# Minibinder variants against uroporphyrinogen-III synthase

Target, uroporphyrinogen-III synthase from Staphylococcaceae: MKTNKKLKKVIVTQSHFNHKEADLDILHFPIISFEQLDFDKNKLNRTFDWVVITSKNTVTFFKDYLDQINYKNIASIGKTTTKALVEAGFKVDFEPSTYTQEGFMQEFNVDKDMCILYPASNEKRPLMRNFMVKHDAEVVEIDLYHPIGNKLSLEGIRNNLYEIDAITFSSPSGVHVFMQHFDKQDLEGITVATIGHVTRSALEAYGVLSIMPEQATLNSMIEMLEKELNE

Starting minibinder, 77 residues: MSEEDKKEAKKILENYPDGDREEREEAVYTLISLAIKDYKEGEITAEELLKEIEKYLNMLDYFDQYREDEIEFLFNE

Backbone model:
Amino acid sequence: MKTNKKLKKVIVTQSHFNHKEADLDILHFPIISFEQLDFDKNKLNRTFDWVVITSKNTVTFFKDYLDQINYKNIASIGKTTTKALVEAGFKVDFEPSTYTQEGFMQEFNVDKDMCILYPASNEKRPLMRNFMVKHDAEVVEIDLYHPIGNKLSLEGIRNNLYEIDAITFSSPSGVHVFMQHFDKQDLEGITVATIGHVTRSALEAYGVLSIMPEQATLNSMIEMLEKELNE
Amino acid sequence: MSEEDKKEAKKILENYPDGDREEREEAVYTLISLAIKDYKEGEITAEELLKEIEKYLNMLDYFDQYREDEIEFLFNE
């Protein structure tokens, strides 16, 4: 079947876009990204009793190093991190039953003089390090990555704003990044969608009105836009 | 915000640390906003509010630079 229908264009700024097909031309520009930091590779020149991994972002940025260093065991914070480790080919030796830093600390046994490698965000809370040091472990911390405004996506947004029908926002953090690089006038004539009322309120603080779905999910937001734009 | 919003936010957070990062951020701040409302209406104490805020903030793992701004905004709403 041939069709000449021109689909409405929508920018989606959510970090991960996994939505079923929609009757929309979707441009995925994840507005938040993570950037690997340079670190002292000499910190890896030893044998570790444990490598503690608290985020799938750590797996993304550290898996190639993990293949090349000497360690005995891997501890994971929870299911998403464990899944990423297993998919990258690593065995997980500890996963807590409660998937929080507090749950990890209640169940993970730290012995005196253990050498623990802790590669994580440079914006990590000190709670995990302090816990391990309190039990007299030697903690080797790696500031591995940090969150940033996604420069390629911001450029993509800038190059496409003049021709889109709608743009989505999925968090206050995304709103703040956008408003650091654009003005509210750049959204004139564009339908603005937000995932929920907190994100909507963040936009309203900049003087930008938006529509939002009944459920605070990407799927519901896309379904709302499909209806709104094609009616 | 409604009781339905509270129910949906709690459902999203049942998947922590799984699930979508931005949906989690929205849900966390929704529940903090509702806890602040409960405190202002006298339904919970300041001590209970601080425990709720700490509990939900521990489900966020990046962009600490915006955390304090969002809490301040929700208090002044």

The site centres on target residues Q14, S15, S170 to S173, I195 to T199, T217 and L218, which offer backbone groups and hydroxyls to the binder's helix 2. Binder helix 4 lies beside target P172, H176 and S201, while helix 3 and the following loop reach target R125, F34 and P147. All structures and binding effects here are computed predictions, not measurements.

## 1. E70I/E77Q

Binder E70, in helix 4, rests against target P172 and hydrogen-bonds to H176. Binder E77, at the C terminus, hydrogen-bonds to target S201.

The mutant is predicted to bind more tightly than the start and becomes the running best. I70 lies against both target rings, P172 and H176, while Q77 only grazes target S201. Binder D5 also gains a hydrogen bond to target H197. A nonpolar side chain probably suits those rings, though neither edit is tested alone.

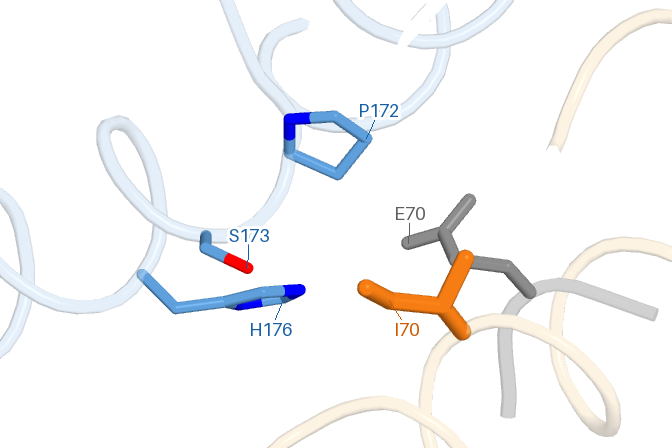
E70I beside target P172, S173 and H176, with the old side chain gray, the new one orange and target residues blue. Throughout, dashed lines are the polar contacts of just the one model drawn; the discussion ignores those that don't recur across predictions.

## 2. F63D/F73N

Binder F63, in the loop after helix 3, contacts target E123. In helix 4, binder F73 covers target S201, A202 and A205.

Predicted affinity is higher, and both edits carry forward. D63 meets target S121 and E123, and both N73 and binder Q77 hydrogen-bond to target S201. Polar partners for that hydroxyl may explain the gain, but the share of each edit is unknown.

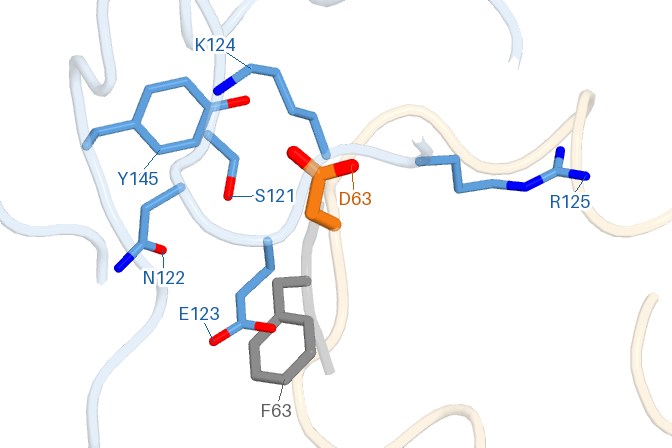
F63D near target S121, E123 and R125.

## 3. R21Y/E22H

At the start of helix 2, binder R21 hydrogen-bonds to target S15. Binder E22 nestles among target Q14, S15, S170 and S171, bonding to the backbone and side chain of S15.

This mutant underperforms the running best by a wide margin in silico. It cannot be placed reliably on the target, so its contacts are unknown. The two rings may be too bulky to reproduce the bonds to target S15.

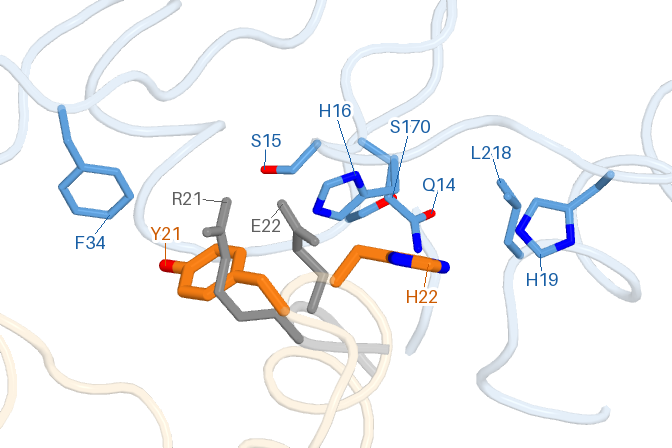
R21Y/E22H laid onto the earlier pose, near target Q14, S15, F34 and S170.

## 4. D18S/E26D

Binder loop residue D18 only brushes target T80 and K83. Binder E26, in helix 2, lies along target I195, G196 and V198, and hydrogen-bonds to the backbone of H197, V198 and T199 and to the T199 hydroxyl.

The pair is predicted to impair binding severely and is dropped. No dependable binding mode emerges. Consecutive backbone NH groups at the start of a helix make a good carboxylate site, and aspartate may be too short to reach this one, although D18S could also contribute.

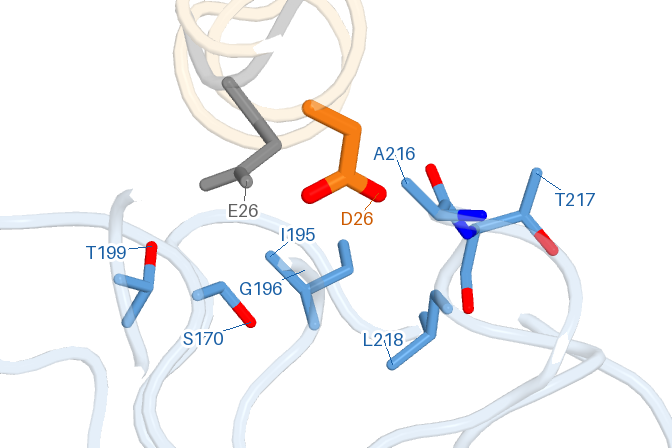
E26D laid onto the earlier pose, near target I195, G196 and T199.

## 5. E22Q/E23Y

Binder E22 hydrogen-bonds to target S15. Its helix 2 neighbour E23 contacts target T217 and bonds to the backbone of L218.

Predicted affinity is far lower, so the running best stands. The binder sits differently: Q22 meets target I32, F34, P147 and S173 and bonds to E123, while Y23 lies against target S15 and F34. Losing both carboxylates plausibly releases this end of helix 2 from its original site.

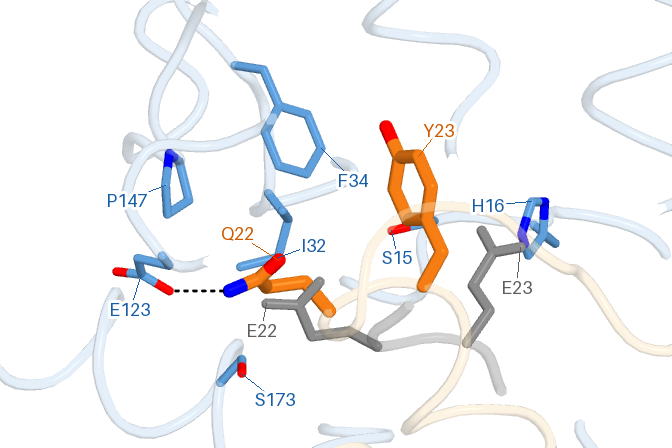
E22Q/E23Y near target S15, F34, E123 and P147, with the old binder laid onto the new pose.

## 6. E22F/E23D/E54D

Binder E22 and E23 bond to target S15 and L218, respectively. In helix 3, binder E54 forms a salt bridge with target R125.

The mutant is predicted to bind much more weakly and is set aside. In its altered pose, F22 lies against target I32, F34, P147 and S173, the D23 backbone bonds to target H16, and D54 has no lasting partner. Phenylalanine cannot replace the side-chain hydrogen bonds to target S15, and the shortened acids may fall short of their old partners.

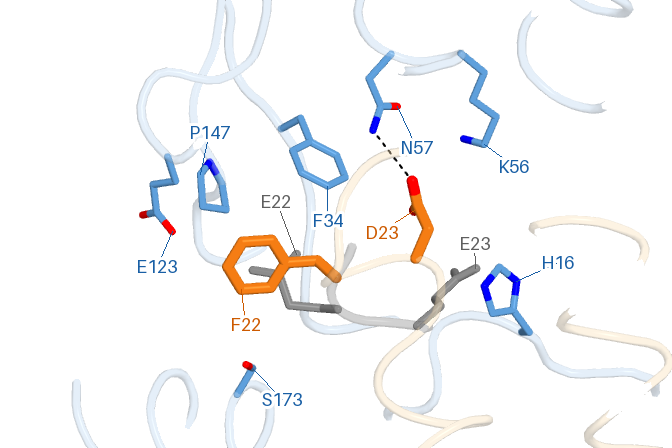
E22F/E23D near target H16, F34 and P147, with the old binder laid onto the new pose.

## 7. D61S/I70Y

Binder loop residue D61 hydrogen-bonds through its backbone to target S55, and binder I70 rests on target P172.

Predicted affinity is lower, and neither edit is kept. S61 makes no persistent contact, and Y70 meets target V198 instead. Binder Y62 shifts from target F34 to T54 and I77, and binder D64 loses its bond to target S173. The new tyrosine may be too large for the isoleucine's place, or the rearranged loop may account for the loss.

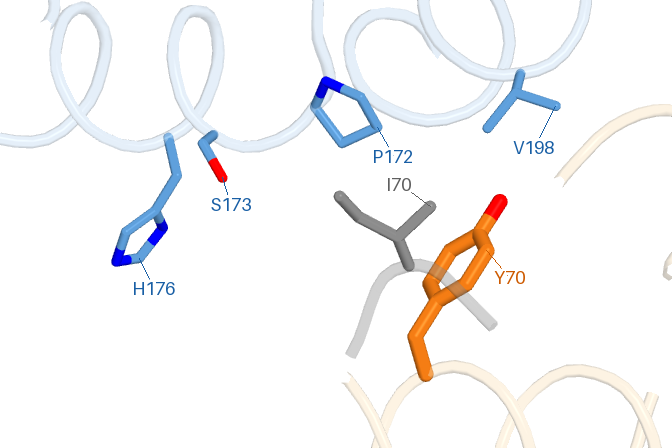
I70Y near target P172, H176 and V198.

## 8. E22D/Y29V/D69E

Binder E22 bonds to target S15, and binder Y29, further along helix 2, leans on target V198. In helix 4, binder D69 has only glancing contact with target H176.

Together the edits are predicted to impair binding greatly, leaving the running best unchanged. With no trustworthy pose, contacts cannot identify the cause. One candidate is valine, which has less reach than tyrosine and is a poor helix former.

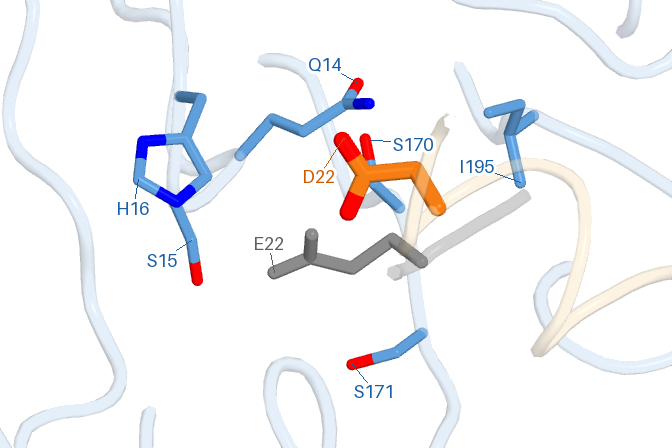
E22D laid onto the earlier pose, near target Q14, S15 and S170.

## 9. E22D/N58H/D63L

Binder E22 bonds to target S15. Binder N58, in helix 3, touches target T100 and Q101 and hydrogen-bonds to R125, while binder D63 sits against target S121 and E123.

This mutant outperforms the running best in silico and replaces it. D22 preserves the bonds to target S15, H58 lies against target R125 and P126, and L63 contacts target E123. Binder Y29 also gains contact with target P172. Removing a negative charge beside target E123 may help, as may the histidine's packing. E22D is tolerated here, which suggests that mutant 8 suffers from its other edits or from the combination.

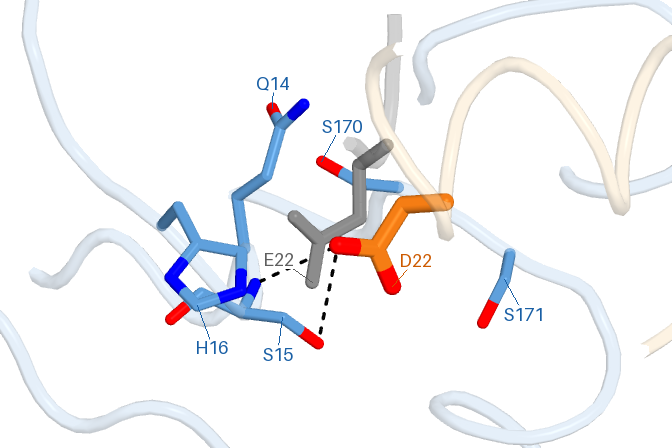
E22D beside target Q14, S15, S170 and S171.

## 10. D5L/E26Y

Binder D5, in helix 1, skims target H197. Binder E26 hydrogen-bonds along target H197 to T199.

The mutant is predicted to bind more weakly and is not carried forward. L5 contacts target H197. Y26 lies along target I195, G196, V198 and A216 and bonds to the H197 backbone, but the bonds to V198 and T199 are gone. Binder E23 also loses target T217 and L218. The added nonpolar contact apparently fails to make up for the carboxylate's hydrogen bonds.

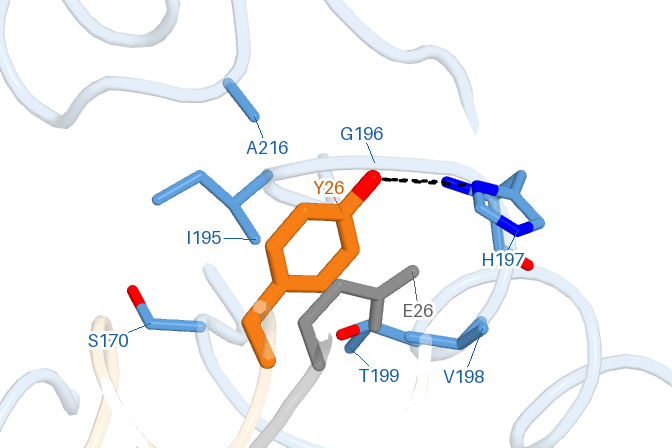
E26Y beside target I195 to T199 and A216.

## 11. T30S/Y66L

Binder T30, in helix 2, makes marginal contact with target V198. Binder Y66, in helix 4, spreads over target S173, H176, V177 and Q180 and hydrogen-bonds to Q180.

Predicted affinity is much lower, and the running best stays. The pose changes, with S30 bonding to the backbone of target A216 and L66 finding no stable contact. Losing the tyrosine's ring and hydroxyl seems the likelier cause, though the edits are not separated.

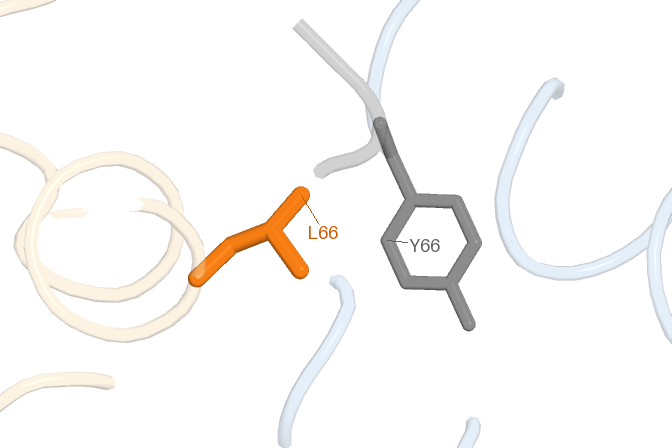
Y66L with the old binder laid onto the new pose and no target residue close enough to draw.

## 12. Y16V/D61L

Both binder residues lie in loops and touch the target lightly: Y16 at target Y99, T100, Q101 and R125, and D61 at target S121.

The mutant underperforms heavily in silico and is discarded. Its position on the target is uncertain, and the faint original contacts do not explain so large a loss. These residues may instead help shape the binder's loops.

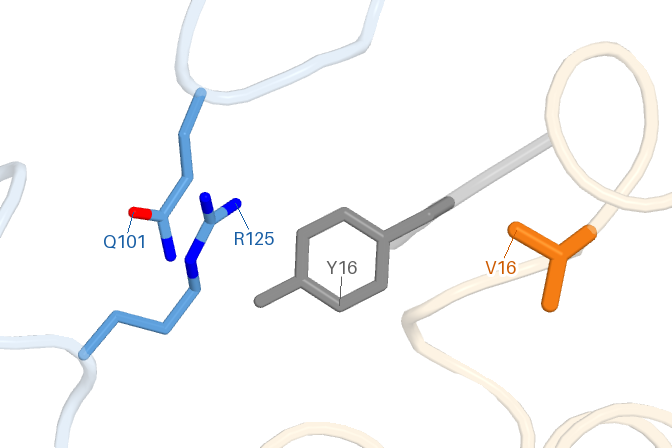
Y16V laid onto the earlier pose, near target Q101 and R125.

## 13. Y16E/P17F/R21L

Binder Y16 grazes target Y99 to Q101 and R125, and binder P17 rests on target Y99. Binder R21 bonds to target S15 and lies against F34.

These edits are predicted to impair binding sharply, and none is retained. No reliable complex is obtained. Replacing proline may loosen the loop before helix 2, and leucine cannot supply arginine's side-chain hydrogen bond.

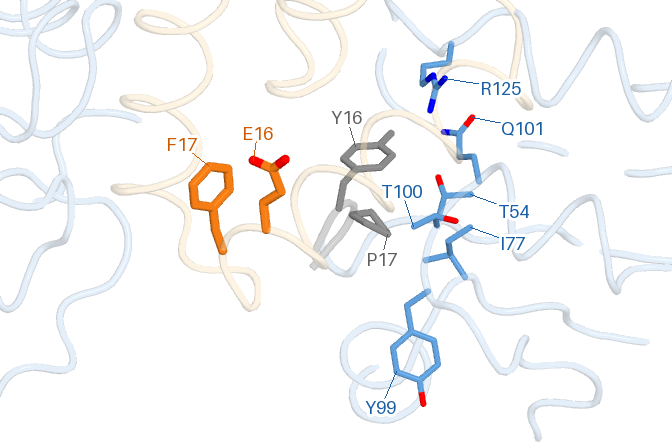
Y16E/P17F laid onto the earlier pose, near target Y99, T100, Q101 and R125.

## 14. D22S/E23Y

Binder D22 fits among target Q14, S15 and S170, bonding to S15. Binder E23 contacts target I195 and T217 and bonds to the L218 backbone.

The mutant is predicted to bind far more weakly than the running best, which stands. Its placement is unresolved. As in mutant 5, both acids are gone and position 23 is bulky, so lost charge and crowding are both plausible causes.

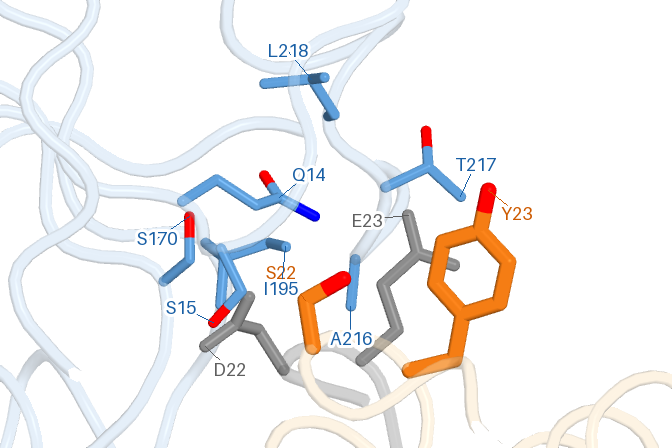
D22S/E23Y laid onto the earlier pose, near target Q14, S15, T217 and L218.

## 15. D22Q/E26G/H58Q

Binder D22 bonds to target S15, binder E26 bonds to target H197 to T199, and binder H58 lies against target R125 and P126.

Predicted affinity is far lower, and the edits are dropped. There is no credible pose to inspect. Glycine removes the side chain at 26 and tends to destabilize helices, which probably matters, although the two glutamines may add to the loss.

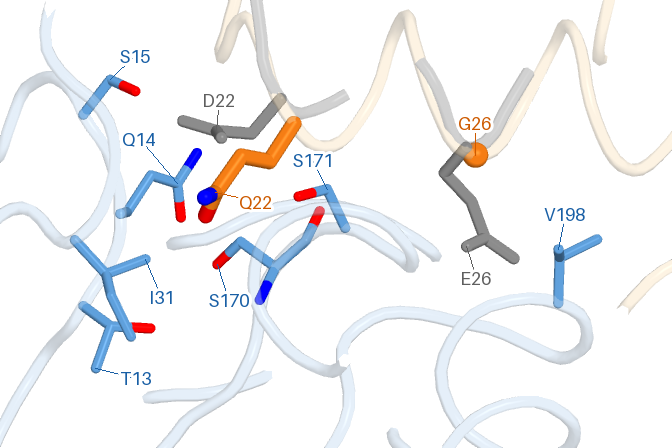
D22Q/E26G laid onto the earlier pose, near target Q14, S15, S170 and V198.

## The best design and what the target favors

The overall best is mutant 9: MSEEDKKEAKKILENYPDGDRDEREEAVYTLISLAIKDYKEGEITAEELLKEIEKYLHMLDYLDQYREDIIENLFNQ

It carries E22D/N58H/F63L/E70I/F73N/E77Q relative to the start and is predicted to bind much more tightly, with a confidently modelled interface.

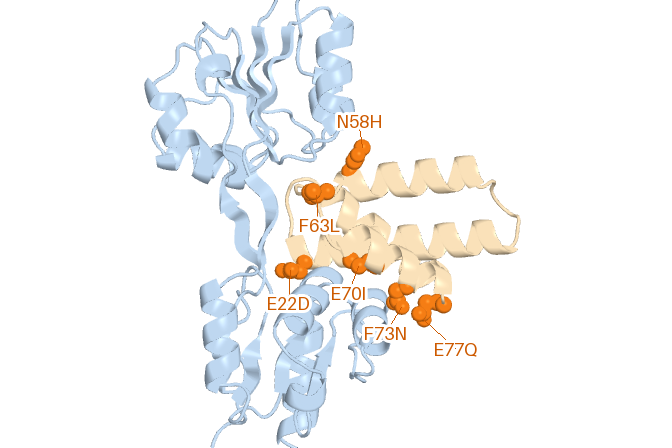
The final complex, with the target pale blue, the binder pale orange and side chains that differ from the start as orange spheres.

The predictions favor an acidic helix 2 facing the target's backbone groups and hydroxyls: aspartate or glutamate at binder 22 for target S15, glutamate at 23 for target L218, and glutamate at 26 for target H197 to T199. Binder E25 bonds to target S173 but is never varied.

Around this core, they favor tyrosine at binder 66 against target H176 and Q180, isoleucine at 70 against target P172, and amides at 73 and 77 for target S201. The best design also sets binder H58 against target R125, binder L63 against target E123, and binder Y29 against target P172 and V198.

The predictions disfavor removing the acids at binder 22, 23 and 26, shortening those at 23 and 26, or putting aromatic rings in their place. Mutants that replace binder Y16, P17, R21, Y29, D61 or Y66 also underperform in silico. Every mutant combines edits, so each preference at a single position remains an inference.